# Designing a minibinder for a DUF3060 protein

The target is a DUF3060 domain-containing protein from Mycobacteriaceae.

Target sequence: MKWTTVGAALLCFAAGMAGGLAGGAPSAHAVPGDIHVYGVHETRTLDCNGGTLFINGVNNTVHAMGNCWAVTMQGSQNTVIAETIVNDVTVYGYDQTVYYHNGDPLLFDRGRELGMTNRLQRVAA

Starting binder: MSEEERQYYKQKLRELAKEMRENGVPEEFTSFLETVAGLDWSAEQLMEFLKSEQKIFSIFLKKKAEQ

Modelled complex:
Amino acid sequence: MKWTTVGAALLCFAAGMAGGLAGGAPSAHAVPGDIHVYGVHETRTLDCNGGTLFINGVNNTVHAMGNCWAVTMQGSQNTVIAETIVNDVTVYGYDQTVYYHNGDPLLFDRGRELGMTNRLQRVAA
Amino acid sequence: MSEEERQYYKQKLRELAKEMRENGVPEEFTSFLETVAGLDWSAEQLMEFLKSEQKIFSIFLKKKAEQ
Repeated sequence: MKWTTVGAALLCFAAGMAGGLAGGAPSAHAVPGDIHVYGVHETRTLDCNGGTLFINGVNNTVHAMGNCWAVTMQGSQNTVIAETIVNDVTVYGYDQTVYYHNGDPLLFDRGRELGMTNRLQRVAA
Repeated sequence: MSEEERQYYKQKLRELAKEMRENGVPEEFTSFLETVAGLDWSAEQLMEFLKSEQKIFSIFLKKKAEQ
């Protein structure tokens, strides 16, 4: 039995991404919206400022200040230490770590579905 | 010399993404590889990323074979 991608999830993804509106501007800088980190062996400190943090790469460490709406991690061996995560955490790959001090987000460990180990947990400040 | 290495690893990432897709790896994983292949990363960064993604794919294939 192949592991399955839920078709409804794919449709929700497309609808959310498309939004139905032309002319949307991509987020840049510390403006509310998406924050994309691409790296290998990099360390960054940033302010989520209510946006969604995307971590993409290998062996990066991100100190996420402020309120992150969500955190999404791709790649492997990345670590996020966040002050607050509000809505959700989604992690792909292996050996990924998300620690957060505040919030009650939904936790989606997509790597675990493939037998990979990740750590997603609330920790003491 | 490092440009040849960069192009080699970019090509390997695109080939891996294609193979993953053919084996049923979810699109969010494969689209990510293609995005990285287009980034202005060094050959070392691309190589390290490729090694990481090859491990992910090998784990996927092992799990698939156990079904």

All structures and outcomes here are computed rather than measured, and real binding may differ.

## The Leu114 patch and the Tyr38 edge of the target

Q: Binder Phe29 rests against target Tyr92 and Leu114, and binder Phe60 also meets Leu114. What happens with glycine in place of Phe29, glutamate in place of Phe60 and phenylalanine in place of the noncontacting Glu27?

A: The variant ranks worse than the starting design. The binder shifts, and Gly29 only grazes target Gln74. Removing one ring and putting a charge beside a leucine probably weakens a hydrophobic patch.

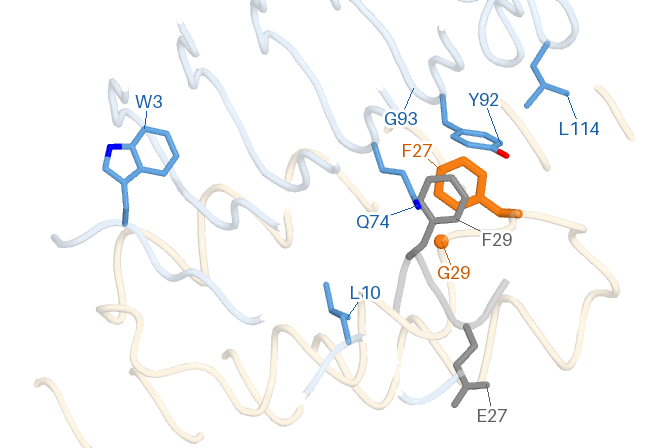
Glycine in place of Phe29 and phenylalanine in place of Glu27 (old side chains gray, new orange), with target Gln74, Tyr92 and Leu114 in blue. Dashes in these pictures mark polar contacts in a single prediction; the text goes by what most predictions agree on, which may be fewer bonds.

Q: What about tyrosine in place of Phe60, beside target Leu114, plus asparagine in place of Val25, which has no stable contact?

A: The ranking hardly moves. Although the binder shifts, Tyr60 still meets target Leu114, suggesting that either ring serves.

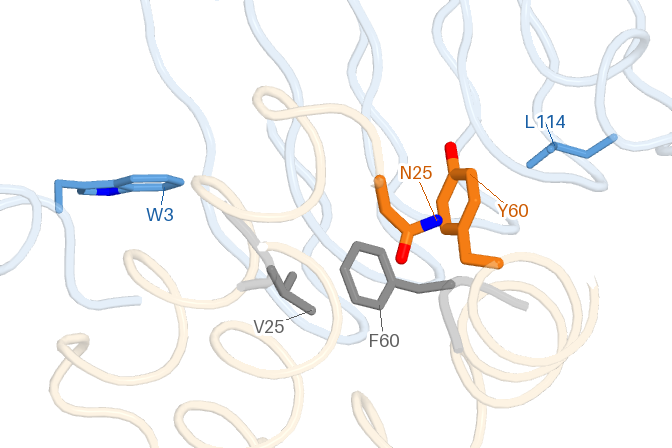
Tyrosine in place of Phe60 and asparagine in place of Val25, with target Trp3 and Leu114.

Q: Binder Leu39 touches target Tyr38, and binder Ile59 touches target Met116. How do glutamate in place of Leu39, leucine in place of Ile59 and alanine in place of the noncontacting Pro26 fare?

A: Predicted affinity is lower. Both contacts survive, leaving the drop unexplained; the new charge or a more flexible loop could contribute.

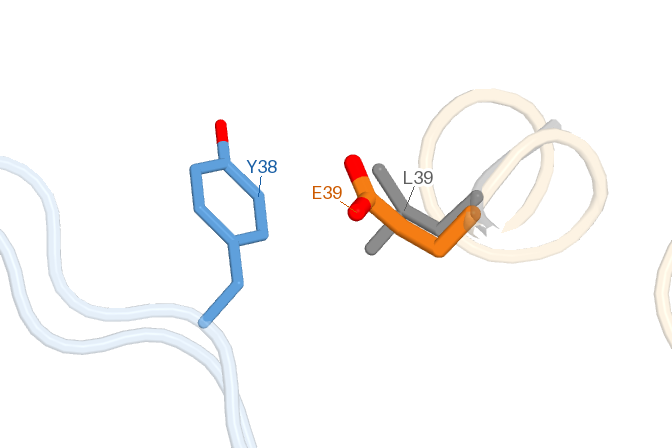
Glutamate in place of Leu39, beside target Tyr38.

## Along the binder's third helix

Q: Binder Ser52 hydrogen-bonds to target Ser76. What follows from glycine in place of Ser52 and glutamate in place of Gln67, at the free tail?

A: Predicted affinity is about the same. Gly52 merely brushes target Ser76 and Tyr94, so that hydrogen bond seems dispensable.

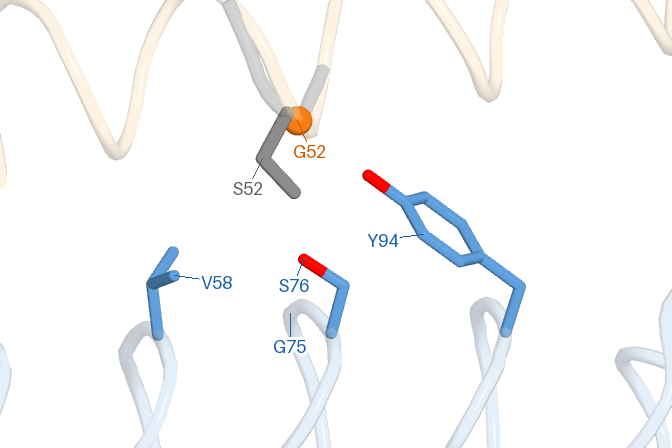
Glycine in place of Ser52, near target Ser76 and Tyr94.

Q: Binder Gln45 lies against target Val40. What does tyrosine in place of Gln45 do, alongside isoleucine in place of Gln67 at the tail?

A: The variant ranks level with the best design so far. Tyr45 keeps the contact and adds a hydrogen bond to the backbone of target Val40, which may only repay the cost of displacing water.

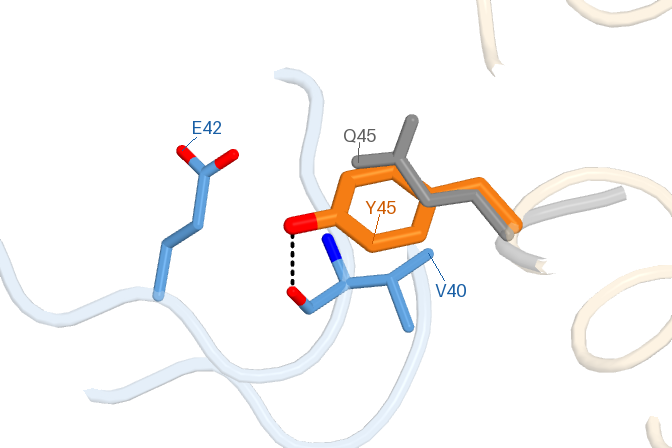
Tyrosine in place of Gln45, near target Val40 and Glu42.

Q: Binder Ser52 bonds to target Ser76, while binder Phe29 covers target Tyr92 and Leu114. What comes of tyrosine in place of Ser52, leucine in place of Phe29 and threonine in place of the noncontacting Gly24?

A: This combination ranks lower. Tyr52 reaches target Val58 and Ser76 and bonds to Gln77, but Leu29 scarcely reaches target Leu114. The lost aromatic packing may outweigh the gains.

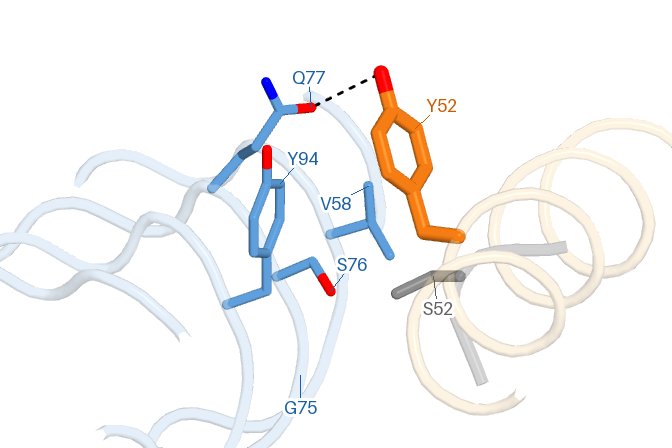
Tyrosine in place of Ser52, with target Val58, Ser76 and Gln77.

Q: Neither Leu50 nor Gln54 of the binder holds a steady contact. What results from tyrosine in place of Leu50 and lysine in place of Gln54?

A: The ranking is essentially unchanged. Neither newcomer engages the target, which is probably why.

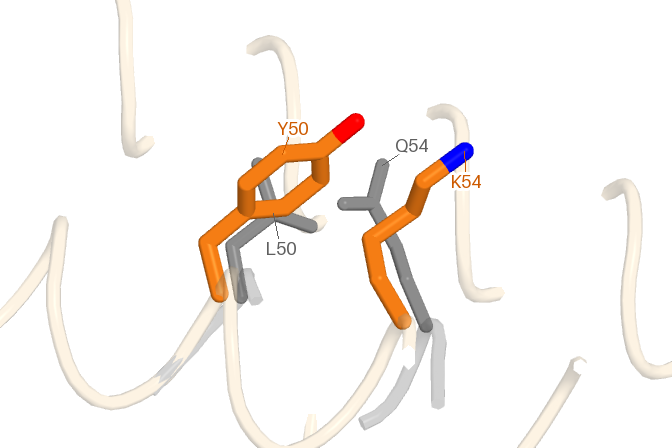
Tyrosine in place of Leu50 and lysine in place of Gln54, with no target residue close enough to draw.

Q: Binder Lys55 lies along target Tyr94, and binder Ser52 bonds to target Ser76. What about valine in place of Lys55, leucine in place of Ser52 and leucine in place of the noncontacting Pro26?

A: The variant ranks far worse. No reliable binding arrangement is predicted, so contacts cannot show why. Crowding at position 52, valine's poor fit to helices and an altered loop are all possibilities.

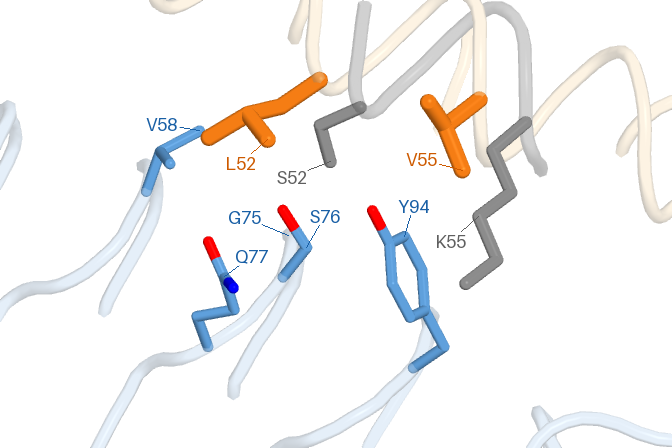
Leucine in place of Ser52 and valine in place of Lys55, with target Ser76 and Tyr94.

## The target's Tyr38 and Met116 flanks

Q: What is the effect of glycine in place of Leu39, which leans on target Tyr38, with tyrosine in place of Gly24, outside the interface?

A: Predicted affinity holds roughly steady. Binder Gly39 hardly reaches target Tyr38, and binder Thr35 loses it, suggesting that these edge contacts contribute little.

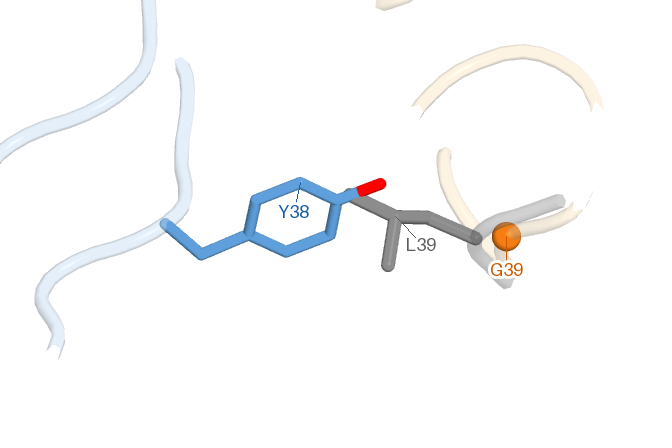
Glycine in place of Leu39, near target Tyr38.

Q: Binder Ile56 nestles among target Gly93, Tyr94 and Met116, sharing the methionine with binder Ile59. How do glutamine in place of Ile56, valine in place of Ile59 and isoleucine in place of the noncontacting Pro26 fare?

A: Predicted affinity is far lower, and the binder cannot be placed with confidence. A polar amide may suit this greasy site poorly, though the swaps cannot be separated.

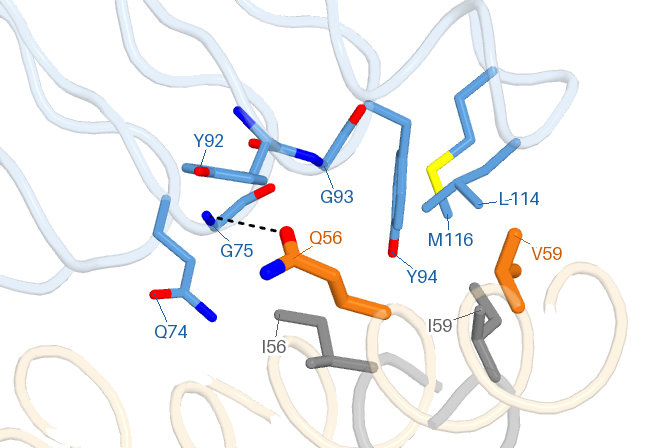
Glutamine in place of Ile56 and valine in place of Ile59, with target Gly93, Tyr94 and Met116.

Q: Binder Ile59 and Lys63 touch target Met116 and Leu114, respectively. What happens with tryptophan in place of Ile59, asparagine in place of Lys63 and aspartate in place of the noncontacting Pro26?

A: It ranks far lower, with no dependable complex to inspect. Tryptophan may be too bulky, but every variant lacking Pro26 has lost ground, hinting that its rigid ring shapes the loop.

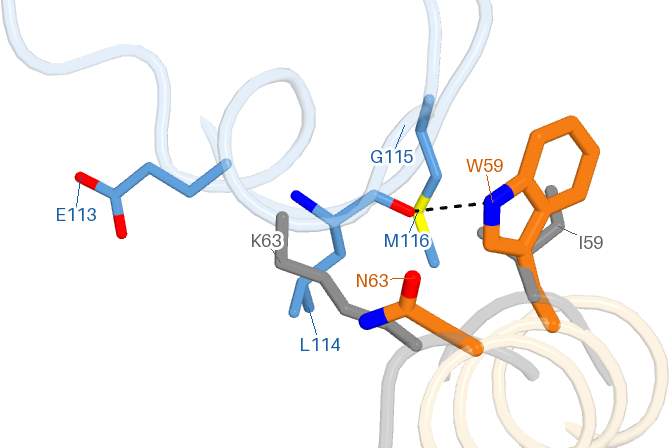
Tryptophan in place of Ile59 and asparagine in place of Lys63, with target Leu114 and Met116.

## The middle of the interface and its borders

Q: Binder Phe32 covers target Asn56, Gln74 and Gly75, while binder Gln45 and Phe60 meet target Val40 and Leu114, respectively. What follows from threonine in place of Phe32, phenylalanine in place of Gln45 and tyrosine in place of Phe60?

A: The ranking stays about the same. The binder shifts, Thr32 hydrogen-bonds to target Gln74, and Phe45 spreads over target Tyr38, Gly39 and Val40. Binder Thr35 and Leu39 leave that tyrosine, so gains and losses may cancel.

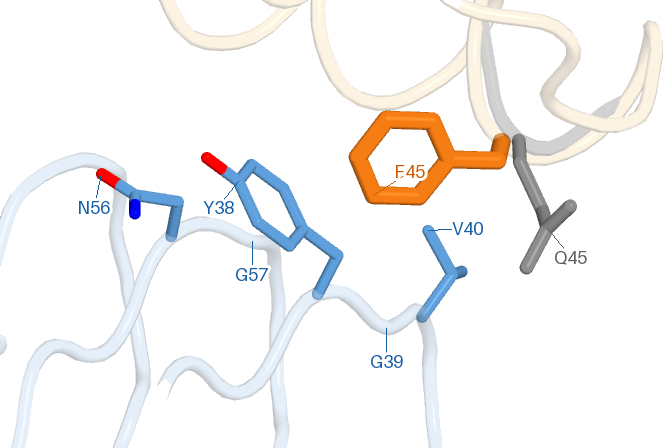
Phenylalanine in place of Gln45, near target Tyr38, Gly39 and Val40, with the old binder overlaid on the new pose.

Q: Binder Phe49, Ile59 and Phe60 touch target Val58, Met116 and Leu114, respectively. What about tryptophan in place of Phe49, tyrosine in place of Ile59 and isoleucine in place of Phe60?

A: Predicted affinity is similar, and the starting binder remains the best design so far. In a shifted arrangement, Trp49 bonds to target Asn56, Tyr59 meets target Gly115 and Met116, and Ile60 finds target Phe13. Lost packing against target Tyr92 may offset these contacts.

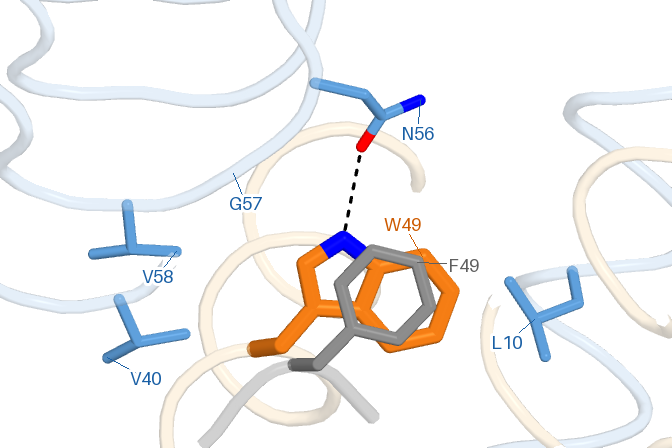
Tryptophan in place of Phe49, near target Asn56, Gly57 and Val58, with the old binder overlaid on the new pose.

Q: Binder Glu48 touches target Val40 and bonds to His41; binder Ile56 sits against target Gly93, Tyr94 and Met116. What comes of phenylalanine in place of Glu48 and methionine in place of Ile56?

A: The variant ranks far better and becomes the best design so far, carrying both swaps forward. Phe48 lies against target Val40 and His41, and Met56 against target Tyr94 and Met116. That tyrosine also gains hydrogen bonds from binder Ser52 and packing from Ile59. Flexible, unbranched methionine may let the helix settle more snugly, though neither swap is tested alone.

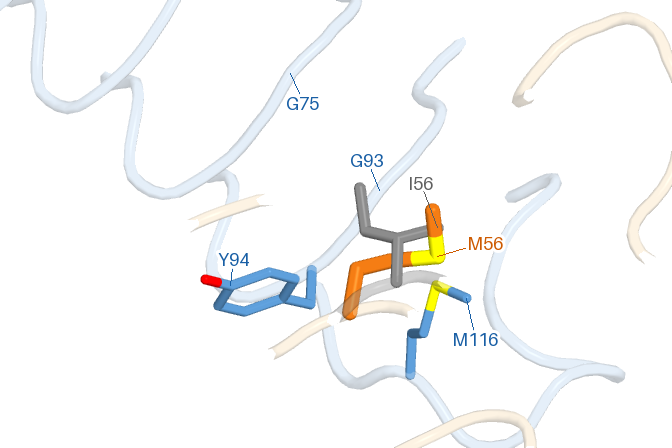
Methionine in place of Ile56, with target Gly93, Tyr94 and Met116.

Q: Binder Phe32 covers target Asn56, Gln74 and Gly75, and binder Phe48 now covers target Val40 and His41. How do glutamine in place of Phe32 and glutamate in place of Phe48 fare?

A: The variant ranks about level and is not kept. Gln32 touches target Gln74 and bonds to the Gly75 backbone, while Glu48 retains target Val40. Phe48 thus looks dispensable, pointing to Met56 as the likelier source of the earlier gain.

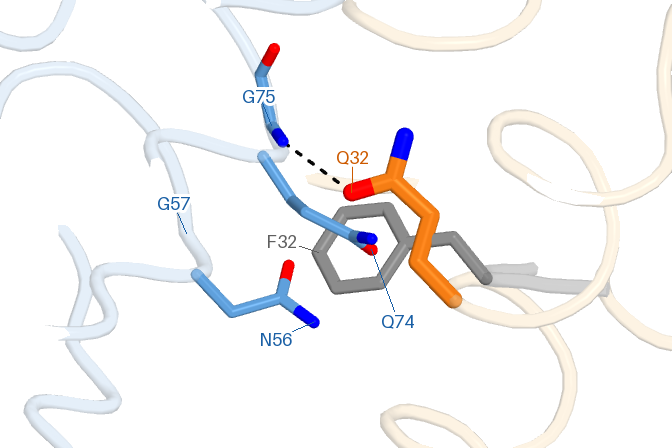
Glutamine in place of Phe32, near target Asn56, Gln74 and Gly75.

Q: What results from threonine in place of Phe48, over target Val40 and His41, with isoleucine in place of Thr35 and lysine in place of Gly38, both currently without stable contacts?

A: Predicted affinity is lower. Thr48 meets target Val40 and Val58, and Ile35 reaches target Tyr38. Contacts slip elsewhere, including binder Phe32 against target Gly75, but no single cause stands out.

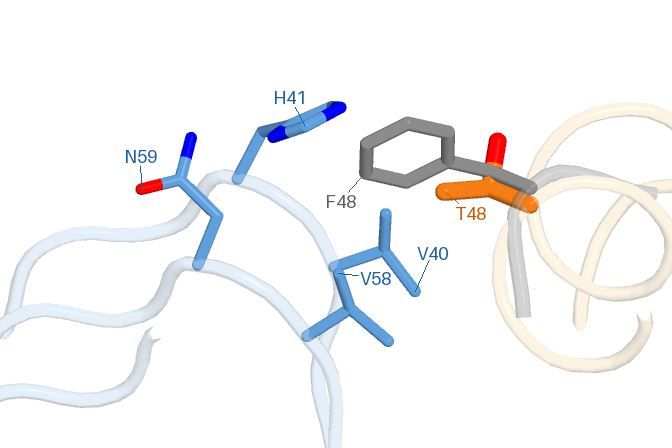
Threonine in place of Phe48, with target Val40, His41 and Val58.

## The binder's loops and the target's strands

Q: In the best design so far, binder Pro26 touches target Leu114, and binder Phe32 covers target Asn56, Gln74 and Gly75. What happens with aspartate in place of Pro26 and glutamine in place of Phe32?

A: This pair ranks far worse. Gln32 bonds to target Asn56, but the binder shifts: its positions 26 and 29 leave target Leu114, and its Glu28 loses a salt bridge to target Arg110. Since Gln32 is tolerated in another variant, the proline swap is the likelier cause.

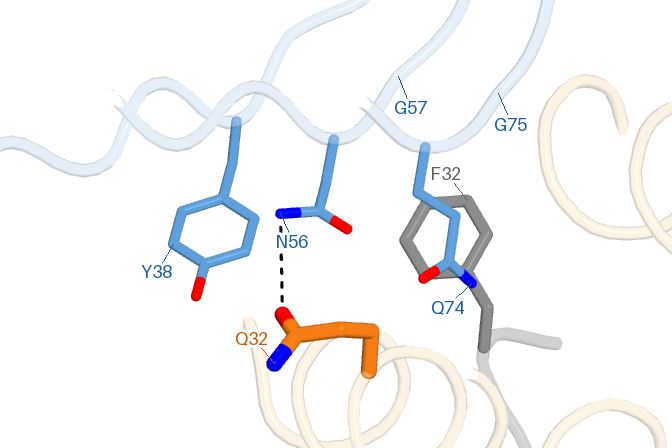
Glutamine in place of Phe32, with target Tyr38, Asn56 and Gln74.

Q: Binder Trp41 spans target Tyr38, Gly39 and Val40, sharing the valine with binder Gln45. What about serine in place of Trp41 and valine in place of Gln45?

A: Predicted affinity is much lower. Val45 still touches target Val40, whereas Ser41 makes no lasting contact. Losing tryptophan's broad surface probably explains the drop.

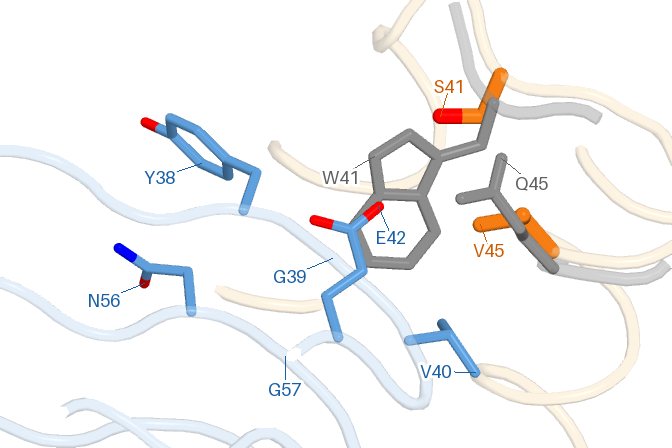
Serine in place of Trp41 and valine in place of Gln45, with target Tyr38, Gly39 and Val40.

Q: Binder Phe49 touches target Val58, Phe48 covers target Val40 and His41, and Phe32 covers target Asn56, Gln74 and Gly75. What follows from tyrosine in place of Phe49, glutamate in place of Phe48 and glutamine in place of Phe32?

A: The variant ranks higher, and all three swaps are kept. Tyr49 lies against target Asn56 and Gly57 and hydrogen-bonds to the asparagine. Gln32 bonds to target Asn56 and Gly75, and Glu48 touches target Val40. The other two swaps were neutral together, so Tyr49 makes the difference in this setting, probably by adding a polar partner while keeping a ring.

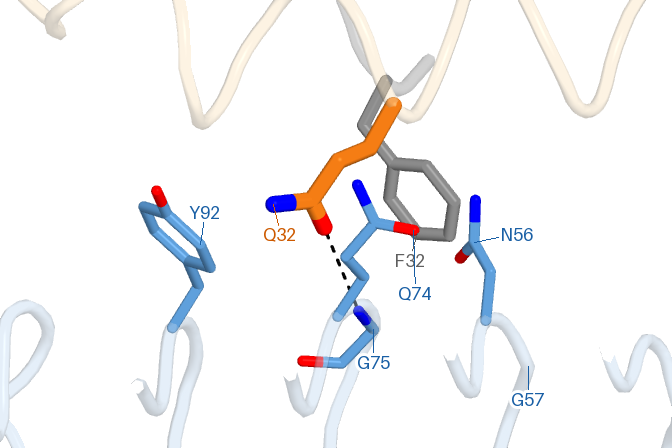
Glutamine in place of Phe32, with target Asn56, Gly57, Gln74 and Gly75.

## The interface as a whole

That last variant is the overall best and ranks far better than the start, from which it differs by Gln32, Tyr49 and Met56.

Final binder: MSEEERQYYKQKLRELAKEMRENGVPEEFTSQLETVAGLDWSAEQLMEYLKSEQKMFSIFLKKKAEQ

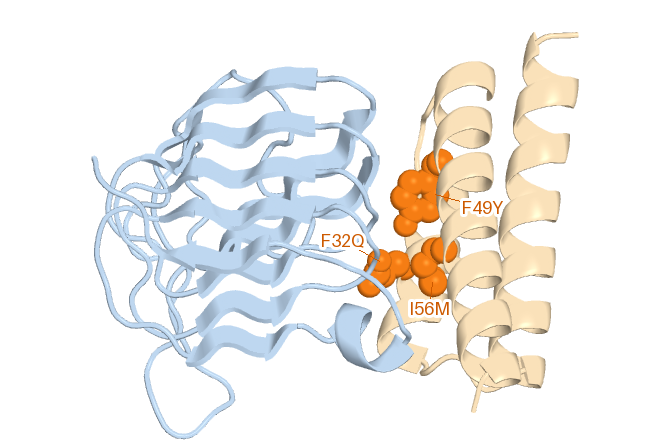
The final complex, with the target pale blue, the binder pale orange and side chains that differ from the start as orange spheres.

The predictions favor hydrophobic packing on either side of a polar middle. On one side, binder Trp41 provides a broad ring over target Tyr38, Gly39 and Val40. On the other, aromatic Phe29 covers target Tyr92 and Leu114, Pro26 appears to brace the loop, Glu28 pairs with target Arg110, and flexible Met56 fits against target Tyr94 and Met116. Between them, binder Tyr49 and Gln32 supply hydrogen bonds around target Asn56, while small Ser52 bonds to target Tyr94.

The predictions disfavor shrinking binder Phe29 or Trp41, replacing Pro26, enlarging Ser52 or making position 56 polar, although each warning comes from combined swaps. Binder positions 45, 50, 54 and 67 appear more tolerant, and an extra contact does not by itself ensure higher predicted affinity.